Fitting a minibinder to a DinB-like protein

This site poses a problem of mixed chemistry. The target, a bacterial DinB-like domain-containing protein, presents a helical surface where leucines lie among polar and charged side chains, with a loop nearby. A binder has to cover the greasy parts without leaving buried polar groups short of partners. All structures and outcomes here are computed by a model, and none is measured.

Target sequence: MAFEHPMLLTDQPSYTPHISRLLGMMHYARETTLRAARDLNVAQLDYLPHPSGNSIGMLLAHIAAVEEGYYLGTVASHEVDWETPARALGEAGREALCGRPLEHYLNELERVRAQTLDGFLHLDDDWLHVEDTNWEEPANNYFRWFHVFEDEVNHRGQIRLLRKLFPEGL

Starting binder sequence: GKKELISEIIGAFFATFDDGTEENFDRLAALLQQFMDEYGGEMTEEQQERLKKAADTLMESLRASLVPTDTAFDAAAEVVSVMRS

This is the structural model for those sequences.
Amino acid sequence: MAFEHPMLLTDQPSYTPHISRLLGMMHYARETTLRAARDLNVAQLDYLPHPSGNSIGMLLAHIAAVEEGYYLGTVASHEVDWETPARALGEAGREALCGRPLEHYLNELERVRAQTLDGFLHLDDDWLHVEDTNWEEPANNYFRWFHVFEDEVNHRGQIRLLRKLFPEGL
Amino acid sequence: GKKELISEIIGAFFATFDDGTEENFDRLAALLQQFMDEYGGEMTEEQQERLKKAADTLMESLRASLVPTDTAFDAAAEVVSVMRS
């Protein structure tokens, strides 16, 4: 899969047209996340601007864990545990997602994305229209996977803010 | 003290970015007003104007959009910069 021009949403080999466009949007969002997180050391990744907050490391792990949750729930048709430390965050997330180098978080993002890409090879555009009534309003897989990168973009914005809040010399 | 209130305000920023409820908006607004009430007198008129402008921009941006934008994140950074100055 090649995204040479990430602002050109084109057909991708082996994927159907609407899945191809969705993957292009997800790729662009991920590229902005990776740029926002570049060159961070462990102290920066662990920085908490307030005691009850989320660190950059927590947000990166969360992005990966949420994508995997949607993969499990929509592609693999499994029950999803939304209360894992990376999905629920909070104190458990702060305890579990501390002291790890940037490579740890980038590897998780890459692993989960590879899983998504592999799963999408076996789907077609009709799958995007499949509905789930477990939400407050009707939602289909197209909306669910838009929501995955919609939330990633919000978290990427929070990562950028956290970088601006680093104390001097961090 | 001042440092603790700033920390609480930062916490309210992130809570509101994650969940744009009226409860979170009201709490954030109340904390920002508390900062002005308790520490505004320690600030120059220029600092007070910068803080008011940034806080207004932040609240307007958060209420105008279902998803926080770069305008909201930039305004939040400016609020913290002024409060810490």

The binder meets the target through helix 1, helix 4 and the loop leading into helix 4. Every edit is made in the binder, and each mutant is built from and compared with the parent, the best design so far.

How do G11->A and V67->T alter the way the binder recognises the target? Predicted recognition improves. In helix 1, G11 only grazes target H50, whereas alanine rests its methyl group against it. In the loop, V67 lies against target E150, while the similarly shaped threonine hydrogen-bonds to that carboxylate and also contacts target N154. Either edit could account for the gain, and both are carried forward.

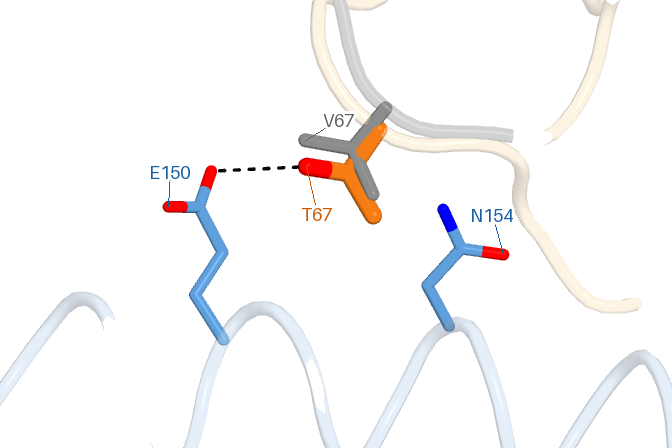
V67->T beside target E150 and N154, with the old side chain gray, the new one orange and target residues blue. Each close-up shows one of several predicted models, with close polar atoms joined by dashes; the text counts only contacts that most of the models share.

Does the F17->W mutant lose or gain affinity relative to the parent? It is predicted to lose a great deal. F17 in helix 1 covers target Q158 and L161 and makes a backbone hydrogen bond to N154. Tryptophan still meets all of these and adds G157, but binder F14 leaves target P49 and L165, and binder P68 leaves N154. The larger ring probably unsettles its neighbours, and the parent stays.

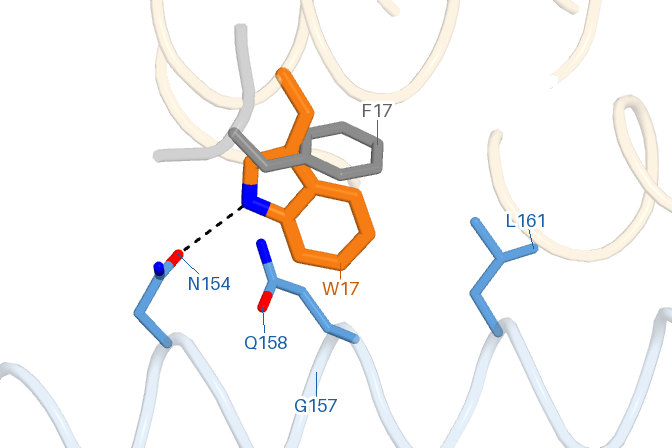
F17->W with target N154, G157, Q158 and L161.

Does F25->K improve or worsen binding to the target? It improves predicted binding. Neither side chain at this helix 2 position has a steady hold on the target, so the contacts offer no explanation. A charged, helix-friendly lysine may suit the binder's own structure better. This mutant becomes the parent.

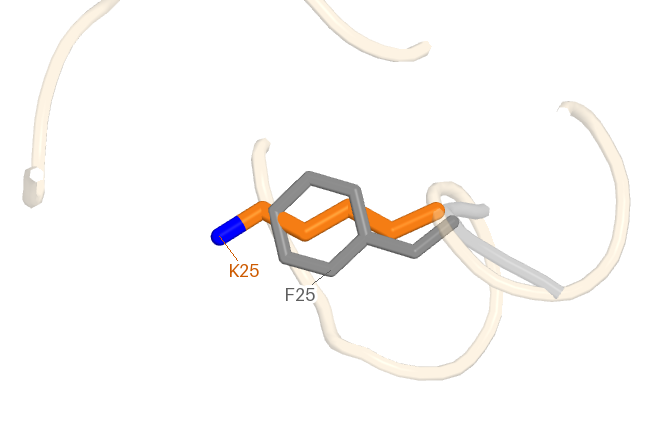
F25->K, with no target residue near enough to draw.

What do A11->L and F73->M do to recognition? In the model it becomes much worse. Leucine touches target H50 just as alanine does. F73 in helix 4 spreads its ring over target G157, Q158 and L161, whereas methionine keeps only L161 and reaches toward K164. Binder F17 also loses its grip on N154 and Q158. A flexible chain may be a poor substitute for a flat ring, though the edit at 11 could contribute. Both are dropped.

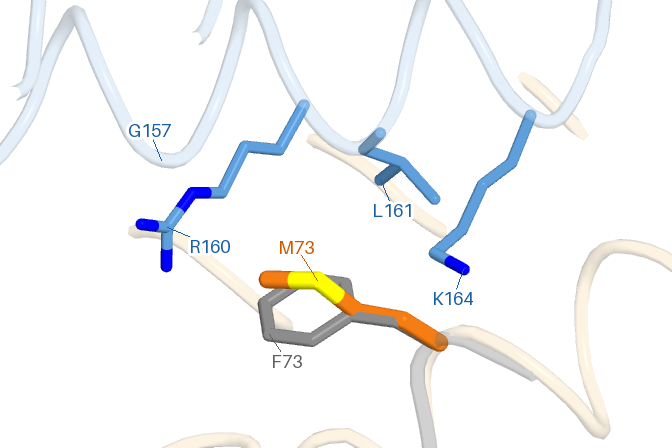
F73->M with target G157, R160, L161 and K164, the old binder overlaid on the new pose.

Is affinity gained or lost with F73->H? Predicted affinity falls sharply. Histidine gives up target G157 and Q158 and lies against L161 and K164, while binder F14 and F17 both lose Q158. Since this edit stands alone, it suggests that a ring is not enough, and that the size and hydrophobicity of phenylalanine matter. F73 stays.

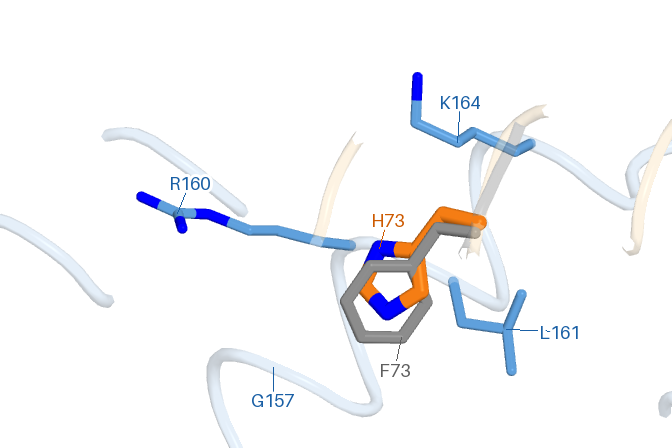
F73->H with target G157, R160, L161 and K164, the old binder overlaid on the new pose.

Do T21->S, E60->D and L66->P help or hinder binding? They help, by the model's estimate. Positions 21 and 66 lie in loops and 60 in helix 3, and none makes lasting contact with the target before or after. Proline might stiffen the loop carrying binder T67 and P68, but the edits are not tested apart. All three enter the parent.

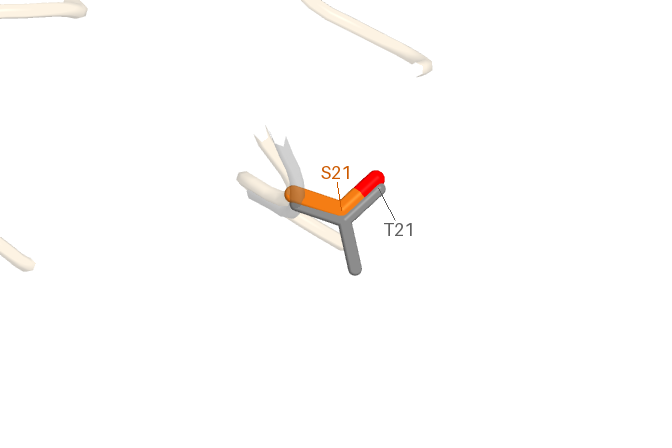
T21->S, with no target residue within drawing range.

How does F14->L affect recognition of the target? Computed recognition is far poorer. F14 in helix 1 spans target P49, Q158, L161, L162 and L165. Leucine keeps most of these and gains a backbone hydrogen bond to Q158, but misses L165. Further off, binder T67 and P68 lose target E150 and N154, and binder D70 loses a salt bridge to R156. The smaller side chain probably lets the binder settle differently, so hydrophobicity alone seems insufficient. The edit is discarded.

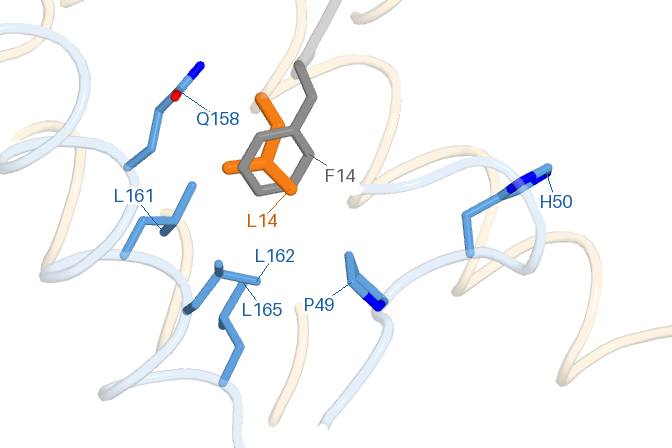
F14->L among target P49, H50, Q158, L161, L162 and L165.

Does the mutant with D18->T and D70->Y gain or lose affinity? A large loss is predicted. D18 in helix 1 hydrogen-bonds to target Q158, which threonine hardly reaches. D70 in helix 4 forms salt bridges with target R156 and R160. Tyrosine lies against both arginines and hydrogen-bonds to R156, but cannot balance their charge. Either loss may be responsible, and both aspartates stay.

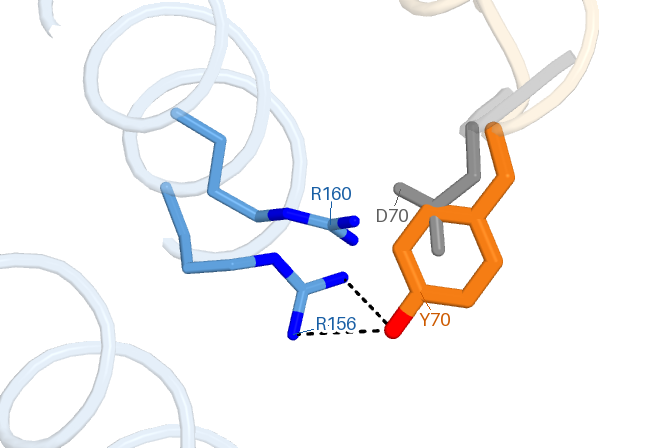
D70->Y beside target R156 and R160.

Do F17->I and D74->L improve or worsen binding? They worsen modelled binding greatly. Isoleucine keeps target Q158 but loses L161 and the backbone hydrogen bond to N154. In helix 4, D74 pairs with the positive charge of target K164, whereas leucine merely brushes it. The mutant gives up both hydrophobic cover and a salt bridge, so the cause cannot be pinned on one edit. Neither is kept.

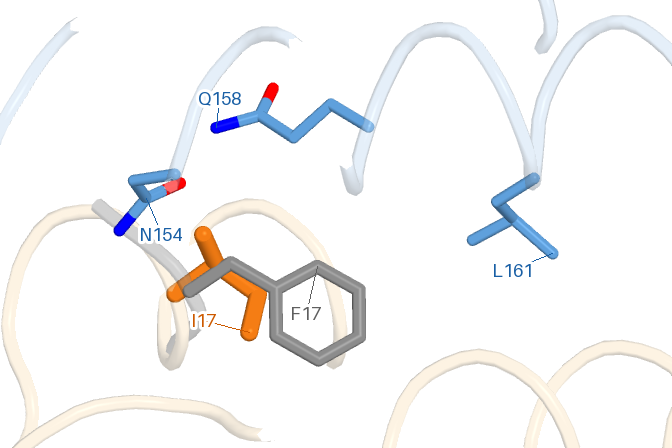
F17->I with target N154, Q158 and L161.

How does recognition change with F17->H and F73->H? It is predicted to worsen markedly. Binder H17 hydrogen-bonds to target N154 and touches G157 and Q158, but leaves L161. Binder H73 holds G157 and L161 and adds K164, but again lacks Q158. Two polar rings are probably poor cover for this partly greasy surface, although the edit at 73 already costs heavily alone. The parent is unchanged.

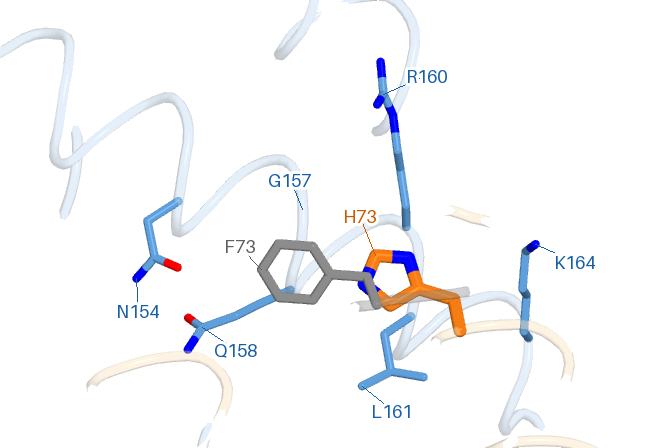
F73->H with target N154, G157, Q158, R160, L161 and K164.

Do D18->E, D70->E and F73->L raise or lower affinity? They lower the expected affinity a great deal. Binder E18 loses the hydrogen bond to target Q158, and binder E70 bridges R160 and K164 instead of R156 and R160. Leucine at 73 trades G157 and Q158 for R160 and K164. Keeping the charges does not preserve the pairings, though the missing ring could be what shifts them. All three edits are dropped.

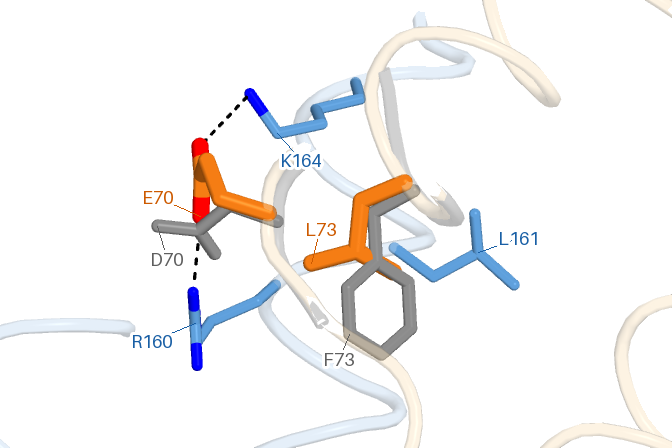
F73->L and D70->E with target R160, L161 and K164, the old binder overlaid on the new pose.

Is binding better or worse with A11->I, F14->A and D18->M? It is predicted to be far worse. The model cannot place this mutant reliably, so its contacts are unknown. The edits put a bulkier residue at the position facing target H50, remove the ring covering the target leucines, and take away a polar partner of Q158. Any of these could weaken the hold of helix 1, and none is retained.

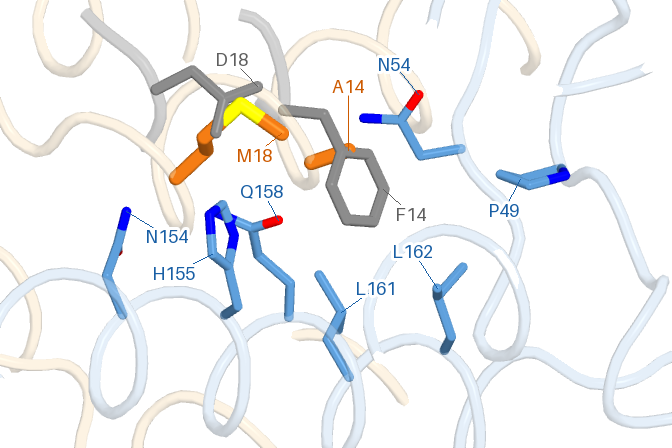
F14->A and D18->M with target residues including P49, Q158, L161 and L162.

How do F14->M, F17->M and A77->V alter recognition? Modelled recognition declines steeply. Both methionines still touch target Q158, but both lose L161, and M14 also loses P49 and L165. In helix 4, valine keeps alanine's contact with target K164 and adds L165. Losing the rigid rings seems the likelier cause, though valine's branching also tends to suit helices poorly. The parent stands.

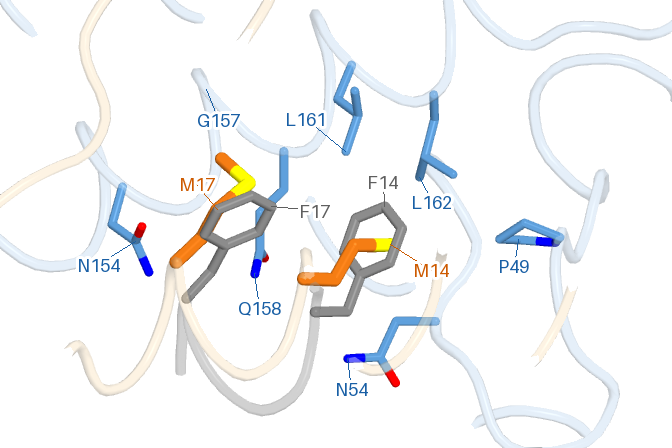
F14->M and F17->M with target residues including P49, Q158, L161 and L162.

Does the mutant carrying S7->A and F73->M lose or gain affinity? The prediction is a large loss. Position 7 in helix 1 only skims target H50 and P51 with either side chain. Methionine again leaves G157 and Q158, now lying against R160, L161 and K164, and binder D18 switches its hydrogen bond from Q158 to N154. The resemblance to the earlier F73->M mutant points toward position 73 without isolating it. Both edits are set aside.

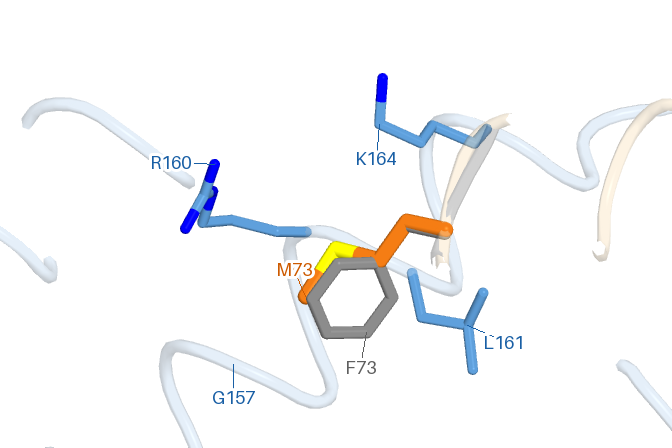
F73->M with target G157, R160, L161 and K164, the old binder overlaid on the new pose.

Do F14->V, D18->S and V80->W improve or worsen binding? Predicted binding is much worse. No trustworthy pose emerges, so only the parent's contacts can guide an explanation. Valine is far smaller than the ring it replaces, and serine may fall short of target Q158. Tryptophan could crowd the spot where V80 in helix 4 meets target L165. None of the edits is carried forward.

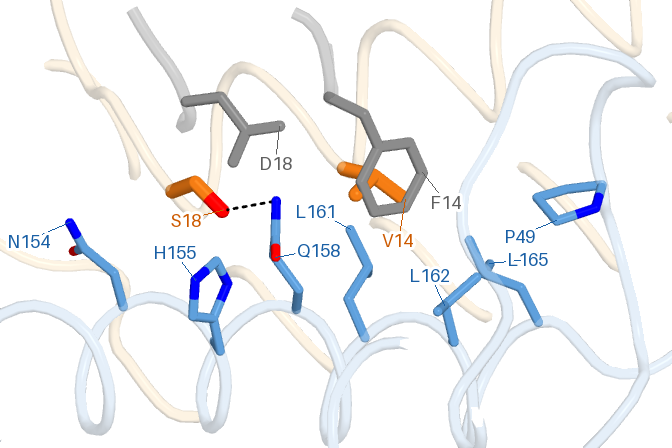
F14->V and D18->S with target residues including P49, Q158, L161, L162 and L165.

What happens to recognition with S7->Q, D74->N and A76->P? It worsens greatly in the prediction. Glutamine makes firmer contact with target P51 than serine does, while asparagine turns the salt bridge with target K164 into a hydrogen bond. Proline touches target L161 as alanine does, but lacks the backbone NH that helps hold helix 4 together. The lost charge and a distorted helix are both plausible causes, and the edits are dropped.

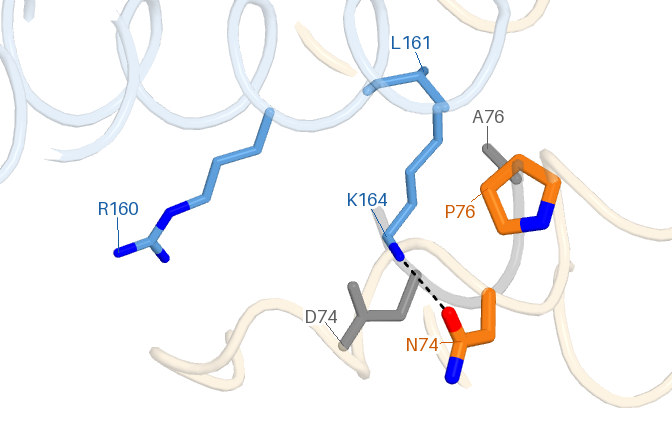
D74->N and A76->P with target R160, L161 and K164.

The best design overall carries G11->A, T21->S, F25->K, E60->D, L66->P and V67->T. It is predicted to bind far better than the starting design, and the model is confident of its interface.

Final binder sequence: GKKELISEIIAAFFATFDDGSEENKDRLAALLQQFMDEYGGEMTEEQQERLKKAADTLMDSLRASPTPTDTAFDAAAEVVSVMRS

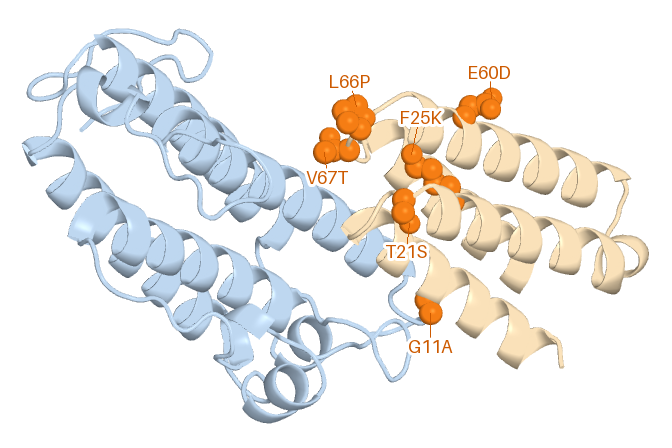
The whole final complex, with the target pale blue, the binder pale orange and side chains that differ from the start as orange spheres.

The predictions favor a binder that lays phenylalanines at 14, 17 and 73 over target Q158 and L161, with F14 also reaching P49, L162 and L165. Each has a single edit showing its sensitivity: leucine at 14, tryptophan at 17 and histidine at 73 all cost heavily. Around these rings, the best design uses aliphatic side chains, with I10 and A11 on target P49 and H50, and A76, A77 and V80 on target L161, K164 and L165.

At the polar rim, the predictions favor aspartates at 18 for target Q158, at 70 for R156 and R160, and at 74 for K164, although these are only ever edited alongside other positions. In the binder's loop, T67 and P68 meet target E150 and N154. The changes to avoid are resizing the phenylalanines or making them polar and, less certainly, replacing the aspartates or putting proline inside helix 4. The predicted gains come from small adjustments at the edge of the interface and from positions that make no steady contact with the target.